# Mutations in a minibinder against a PTS EIIA type-2 domain-containing protein

The target is a PTS EIIA type-2 domain-containing protein from a Planctomycetota bacterium.

Target sequence: MFVVSRHLRPERVMLDMEVGGREEAIRALAECLRDAAEVKDFDGFVQDVLRREKQGSTAVGMGVAIPHARTDKVQGFVVAVGRLKEPIKWPSPDNQPVQLLFLMGTSTKIVARYIQIVAHLTRILRHGDFREKLLKAATAEELVHLFLSEERAEK

Starting binder: DERRRRRRDDDDDDEDDEEEDEESMEKARKKLRKMKKEAEKALKSGGKDKDELFFYYFLETIFPNGF

Computed backbone of the complex, before any changes:
């Protein structure tokens, strides 16, 4: 089963981020992935994420943004989860500021795996109770554990 | 087994980029199209639940038309 938690580690979670805008937020959170084995060209990956953001905001409402790139600079799939200390303005369909970030990278060579991972992430994030748990998590380890628990319950 | 495909003994070979067969890709795309259709239908029924709006925008943002 292709699920987000297989790609999460505490070192890929950044809590209480202090940033002034979405580009700074993306660059700061991306540092969690600099040394990930999946990231073959870190600077290129970050540029591809920023380029995608410029093509149209990746804020999806309810305080969540999903900055991402589908790029040959990444093998497989990577994700970093960020929580901002203060929500920031980020163009969004519900005009709410963003506090949770899911920075994702994926290879251009996978389709089925990518769809399955992200579809599963979308389903669990759809639940407001789960998003509130993420906002209240005290540590990166707790946040990762929340994903494991939710995925076990959600099939 | 995905455990057998993980890096053991510091092997850097990345099996995550293995070519997917066309049947698996098409099955996944059909599932995605079904999910998008269900999300659109929920929005058009007039009850704009925040969770349904979130689901719709998430899918449209990460899987644009023609994916």
């Amino acid at each position: 089963m292709f699920v987000v938690s297989r790609h999460l580690r505490p070192e890929r979670v950044m809590l209480d981020m202090e940033v002034g805008g979405r580009e700074e937020a993306i660059r700061a959170l991306a540092e969690c992935l600099r040394d990930a084995a999946e990231v073959k060209d870190f600077d290129g990956f970050v540029q591809d994420v920023l380029r995608r953001e410029k093509q149209g905001s990746t804020a999806v409402g309810m305080g969540v943004a999903i900055p991402h790139a589908r790029t040959d600079k990444v093998q497989g799939f990577v994700v970093a989860v960020g929580r901002l200390k203060e929500p920031i303005k980020w163009p969004s369909p519900d005009n709410q500021p963003v506090q949770l970030l899911f920075l994702m990278g994926t290879s251009t060579k996978i389709v089925a795996r990518y769809i399955q991972i992200v579809a599963h992430l979308t389903r669990i994030l759809r639940h407001g109770d789960f998003r509130e748990k993420l906002l209240k998590a005290a540590t990166a380890e707790e946040l990762v554990h929340l994903f494991l628990s939710e995925e076990r319950a959600e099939k | 087994d995905e455990r057998r495909r993980r890096r053991r003994d510091d092997d850097d070979d990345d099996e995550d980029d293995e070519e997917e067969d066309e049947e698996s890709m098409e099955k996944a795309r059909k599932k995605l199209r079904k999910m998008k259709k269900e999300a659109e239908k929920a929005l058009k029924s007039g009850g704009k639940d925040k969770d349904e709006l979130f689901f719709y925008y998430f899918l449209e943002t990460i899987f644009p038309n023609g994916f």

All structures and outcomes here come from computational prediction, and none is measured in an assay.

## The third helix and the tail

Trial 1 mutates the binder from E to K at position 15, L to A at 32, F to I at 54 and F to Y at 63. Following these mutations, predicted binding is greatly reduced. Originally, L32 touches target I115, F54 lies among target V60, M62, V64, L125 and R126, and F63 meets target Y114, I115 and V118. Smaller or more polar side chains may weaken this largely hydrophobic contact, but the mutant cannot be placed reliably.

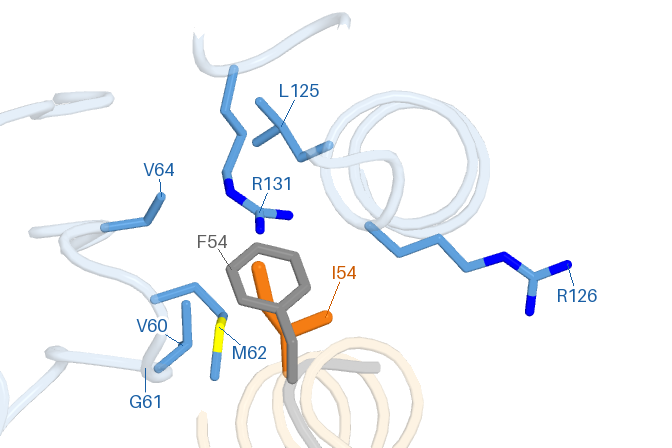
F to I at position 54 near target V60, M62, V64 and L125, with the old side chain gray, the new one orange and target residues blue. Here and below, any dashes link polar atoms that lie close in one sampled model; only those that persist from model to model count as bonds in the text.

Trial 2 evaluates E to R at position 20 and F to N at 58, and the result is predicted to bind far more loosely than the starting design. Binder E20 normally hydrogen-bonds to the backbone of target V111, A112 and R113, while F58 sits against target I66, V118, L121, T122 and L125. Neither replacement preserves that chemistry, though the new arrangement is too uncertain to interpret.

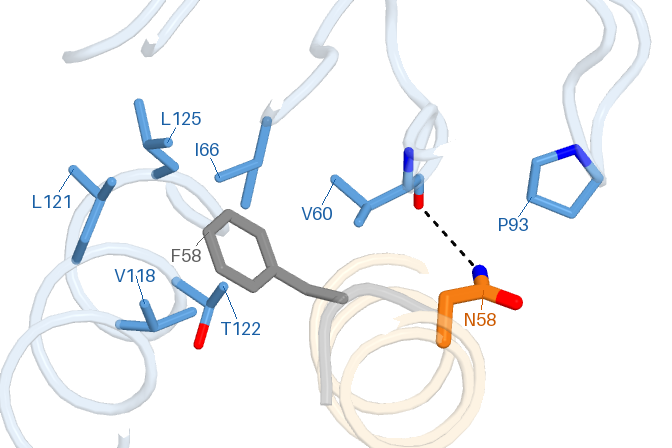
F to N at position 58, with target I66, V118, L121 and L125.

For trial 3, E to V at position 52 with F to N at 58, the predicted binding outlook is strongly negative. Binder V52 loses the salt bridge to target R126, and N58 reaches only target V60 and T122. A small polar amide probably cannot replace a ring in this hydrophobic site, which would also fit trial 2.

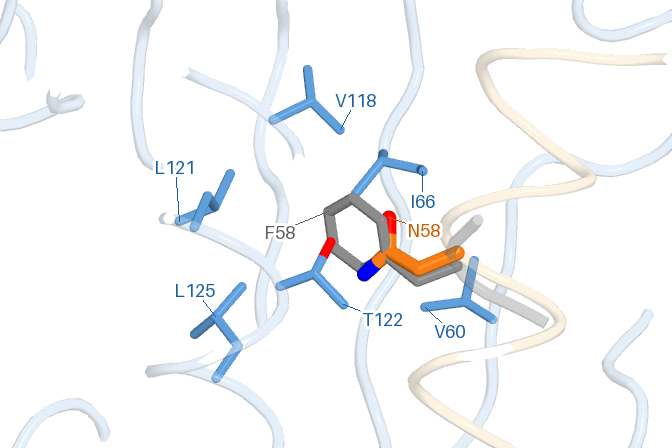
F to N at position 58, with target V60, I66, V118 and T122.

Trial 4 introduces R to Q at position 7, K to I at 50, D to E at 51 and F to K at 63. Modelled binding falls sharply, and no dependable complex emerges. In the starting binder, K50 touches target M62 and D51 pairs with target R131. A charge replacing F63 in its hydrophobic surroundings is a plausible cause, but is not isolated.

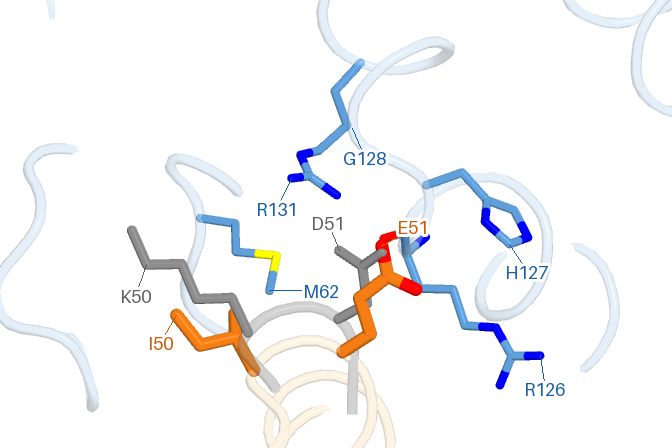
D to E at position 51 and K to I at 50, with target M62, R126 and R131.

Trial 5 tests R to N at position 6, R to I at 7, L to W at 59 and F to L at 67, giving a much looser predicted binder. Binder residue 59 trades target T122 for I115, V118 and A119, while residue 67 gives up target R70 and Y114 and gains V111. Binder L32 also loses target I115, perhaps crowded out by the tryptophan.

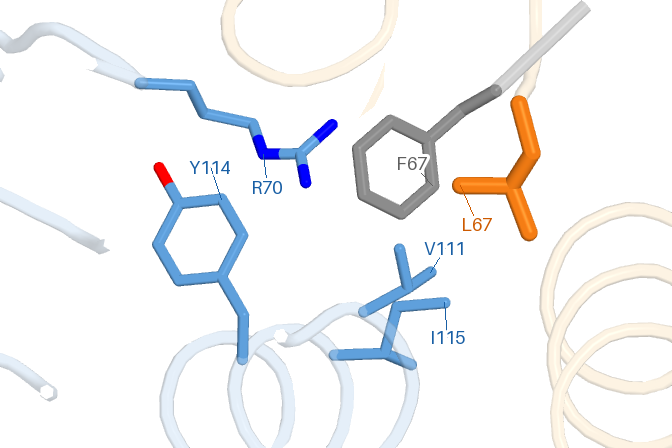
F to L at position 67, with target R70, V111, Y114 and I115.

## The acidic loop and the surface around target R126

In trial 6, with D to T at position 16, E to Q at 20, K to E at 44 and Y to R at 57, the predicted outlook is negative. Binder T16 and Q20 lose their predecessors' hydrogen bonds to the target backbone, and R57 keeps target P93 but not V60. Backbone NH groups at the start of a helix favor a negative partner, which may explain why glutamine substitutes poorly.

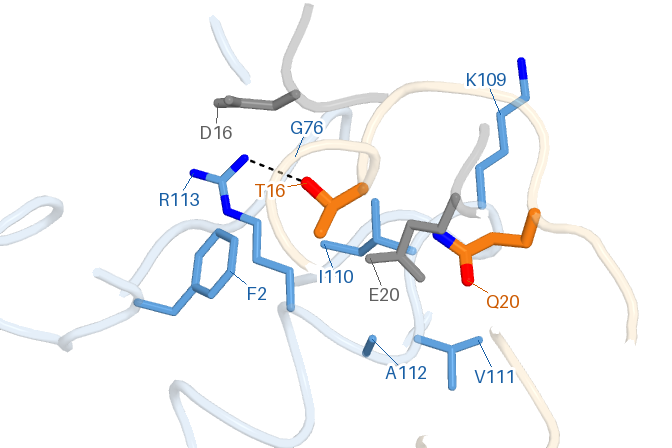
E to Q at position 20 and D to T at 16, with target I110 to R113.

Trial 7 makes R to K at position 6, D to E at 14, E to Q at 20 and Y to R at 57, and predicted binding is reduced. Binder Q20 has no lasting contact, whereas R57 now touches both target V60 and P93. The lost E20 hydrogen bonds are a likely common cause, although both trials also replace the tyrosine.

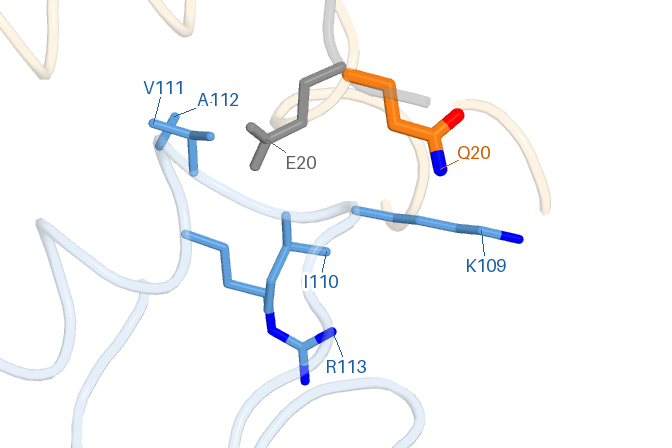
E to Q at position 20, with target K109 to R113.

Trial 8 evaluates D to E at position 16, D to E at 51, E to P at 52 and F to N at 54, and the product is expected to bind far more loosely. Its position on the target is unresolved. Proline may disrupt the binder's third helix, and asparagine lacks the nonpolar surface that F54 offers target V60 and M62.

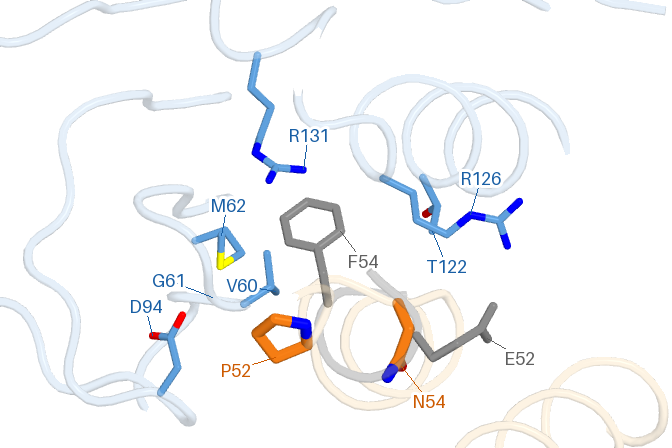
F to N at position 54 and E to P at 52, with target V60, M62 and R126.

For trial 9, D to E at position 17, M to R at 35, D to K at 51 and F to T at 55, the predicted outlook is positive. Binder K51 gives up the salt bridge to target R131 but hydrogen-bonds to target H127 and, through a backbone bond, to R126. Binder T55 keeps target T122 and adds a hydrogen bond to R126. These bonds may outweigh the contacts lost at binder positions 17, 35 and 59, though no mutation is tested alone. All four are carried forward in the best design so far.

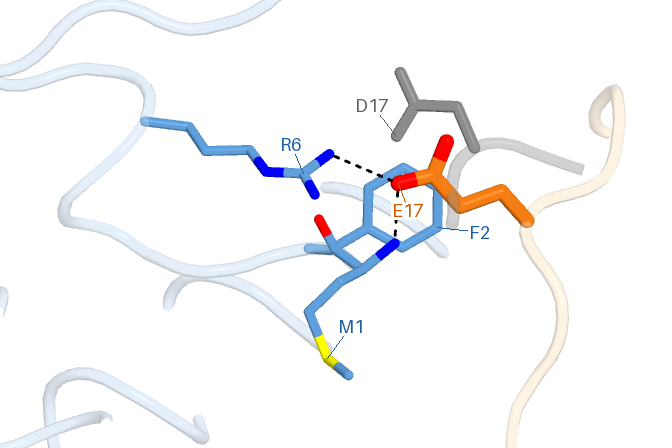
D to E at position 17, with the old binder laid onto the new pose and target M1, F2 and R6 drawn.

## The second helix and the N-terminus

Trial 10 brings E to S at position 2, R to H at 7, E to M at 15 and A to L at 28, after which predicted binding is greatly reduced. Only position 28 touches the target, where alanine meets A112 and leucine instead meets I115 and Q116. The binder shifts, and its E20 loses the hydrogen bonds to target V111 and A112.

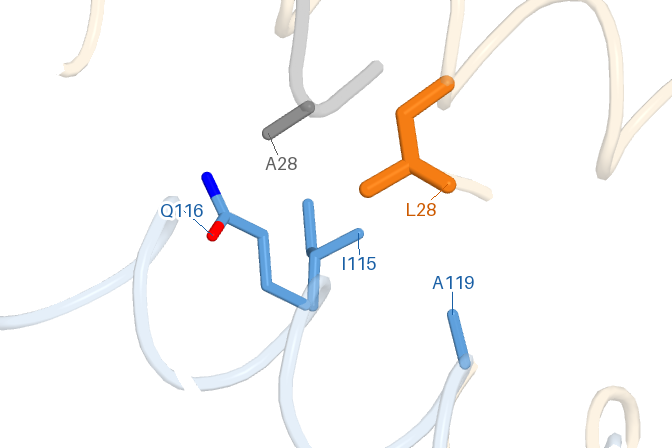
A to L at position 28 near target I115 and Q116, with the old binder laid onto the new pose.

Trial 11 tests D to P at position 9 and A to L at 28, yielding a far looser predicted binder than the best design so far. Binder P9 stays clear of the target, L28 meets target Q116, and a shift again breaks the same E20 bonds. The recurrence with different accompanying mutations suggests that leucine is too bulky here.

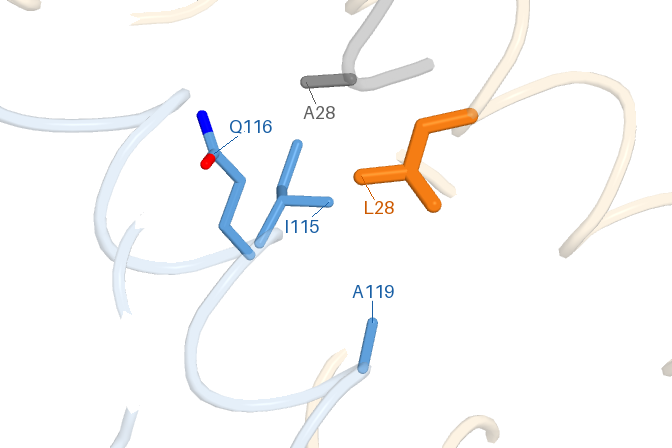
A to L at position 28 beside target I115, Q116 and A119, with the old binder overlaid on the new pose.

For trial 12, E to V at position 2, R to Y at 3, R to I at 4 and E to R at 52, the predicted outlook is neutral. Binder I4 only grazes target R6. The binder loses its salt bridge from position 52 and two hydrogen bonds, all to target R126, while its R35 gains target A119. Those polar links therefore appear dispensable here, which weakens the explanation for trial 9.

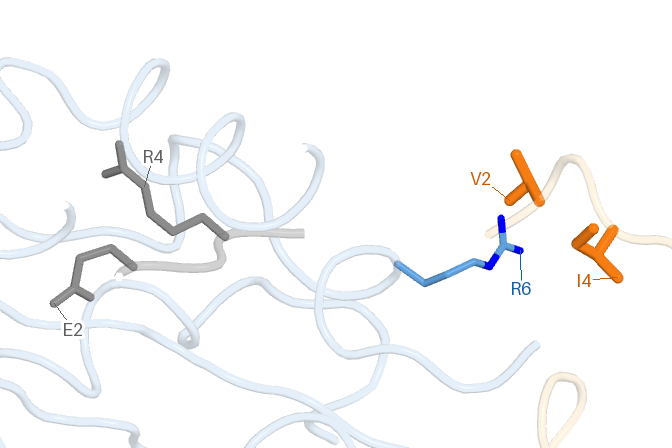
R to I at position 4 and E to V at 2 near target R6, with the old binder laid onto the new pose.

Trial 13 introduces M to I at position 25, R to L at 35, K to E at 51 and Y to I at 57, and predicted binding is essentially unaltered. Binder I25 retains target V111, I57 retains target V60 and P93, and L35 just brushes target A119. Binder E51 keeps both hydrogen bonds and adds a salt bridge to target R126. Either charge seems acceptable at 51, so glutamate there is unlikely to explain trials 4 and 8.

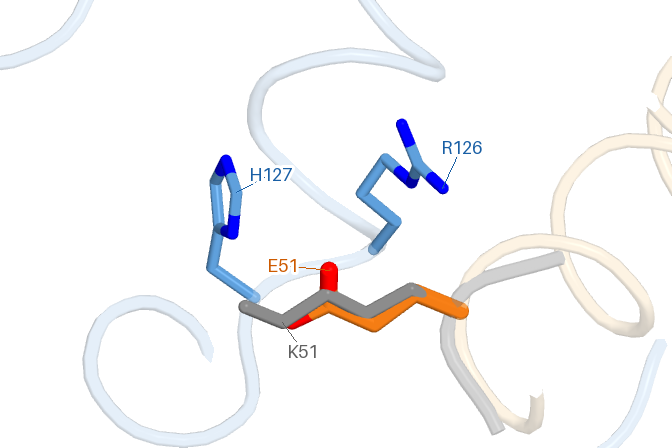
K to E at position 51, with target R126 and H127.

Trial 14 evaluates R to W at position 7 and M to E at 25, and the result is predicted to bind about as tightly as the best design so far. Binder W7 stays off the interface, and E25 touches target V111 as methionine does. This contact may be exposed enough to tolerate a charge.

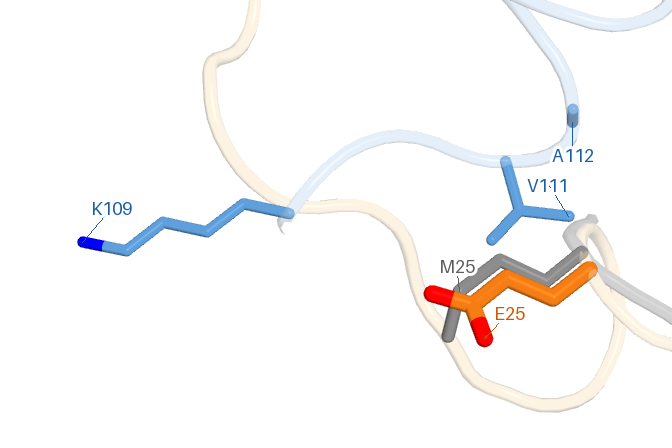
M to E at position 25, with target K109, V111 and A112.

## Contacts along target V111 to V118

For trial 15, R to H at positions 4 and 7, R to Y at 29 and I to F at 62, the predicted outlook is strongly negative. Binder Y29 adds target I115 to its V111 contact, and F62 keeps the isoleucine's target neighbors I66, H68, M104, Y114 and V118. However, the binder shifts, and its F67 leaves target R70, Y114 and I115. Either new ring could be displacing the tail.

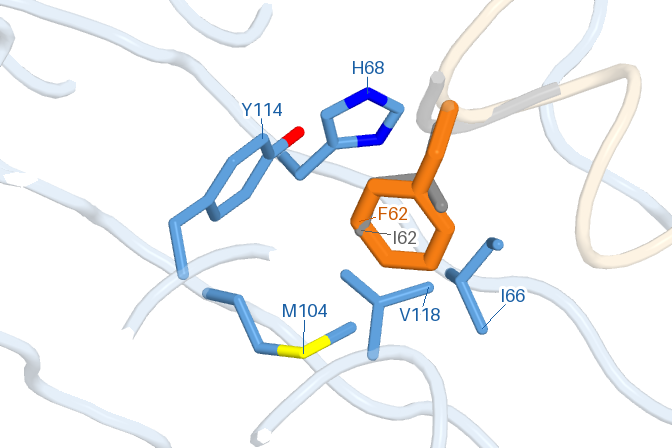
I to F at position 62, with target I66, H68, M104, Y114 and V118.

Trial 16 makes E to K at position 20 and L to E at 32, and modelled binding drops steeply. Binder K20 loses all the glutamate's contacts, while E32 places a charge against nonpolar target I115 and A119. The binder moves, pulling its I62 from target H68 and M104 and its F67 from target R70. Both substitutions plausibly contribute.

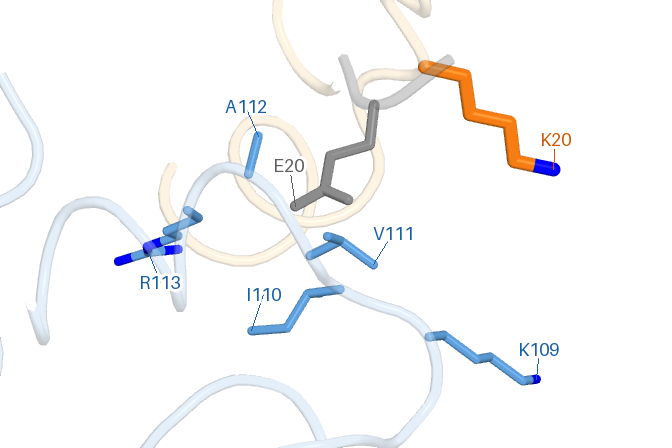
E to K at position 20, with target K109 to R113.

Trial 17 tests D to L at position 13 and F to L at 63, producing a looser predicted binder. Binder position 13 makes no lasting contact, and L63 still meets target Y114, I115 and V118. The contacts do not explain the loss, though leucine may fill the site less completely than phenylalanine.

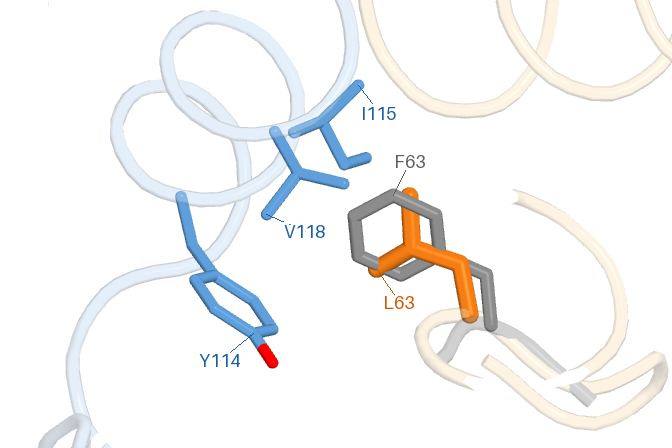
F to L at position 63, with target Y114, I115 and V118.

For trial 18, R to L at position 5 and M to V at 25, the predicted outlook is positive, and both mutations are kept. Binder L5 is away from the target, V25 retains target V111, and binder F67 now reaches V111 too. A shorter side chain at 25 may make room for the tail, but the two mutations are not separated.

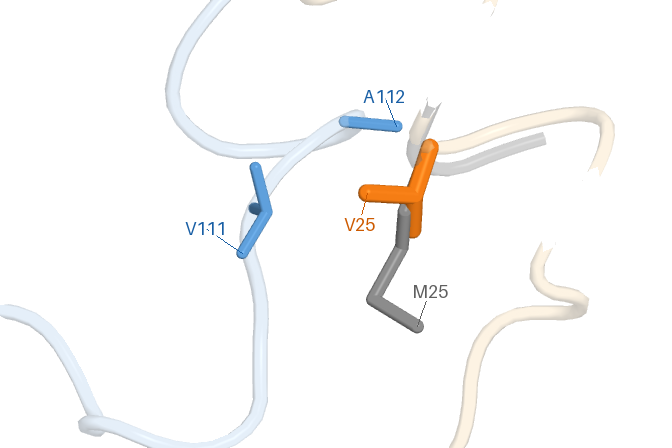
M to V at position 25, with target V111 and A112.

## The resulting interface

The best design overall combines the mutations of trials 9 and 18, and is predicted to bind better than the start, with a confidently modelled interface.

Final binder: DERRLRRRDDDDDDEDEEEEDEESVEKARKKLRKRKKEAEKALKSGGKDKKELFTYYFLETIFPNGF

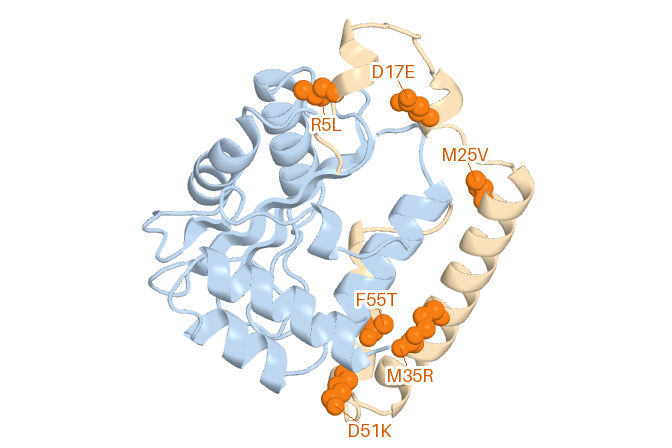
The final complex, with the target pale blue, the binder pale orange and side chains that differ from the start as orange spheres.

The predictions favor a hydrophobic core of binder F54, F58, I62 and F63, covering target V60, I66, Y114, V118 and L125. Binder L32 and F67 extend it over target I115, and T61 adds a backbone hydrogen bond with target R52. They also favor glutamate at binder position 20, bonded to the backbone of target V111 to R113, and a small residue at 28. Most of these preferences are inferred from combined mutations.

Near target R126 and H127, the predictions accommodate threonine at binder position 55 and either charge at 51 or 52. Position 25 accepts varied side chains, with valine in the best design, and the N-terminus contributes little direct contact. They disfavor polar or smaller replacements for the core phenylalanines, loss of the acid at 20, charge at 32, proline at 52, and added bulk at 28 or, less certainly, at 29, 59 and 62.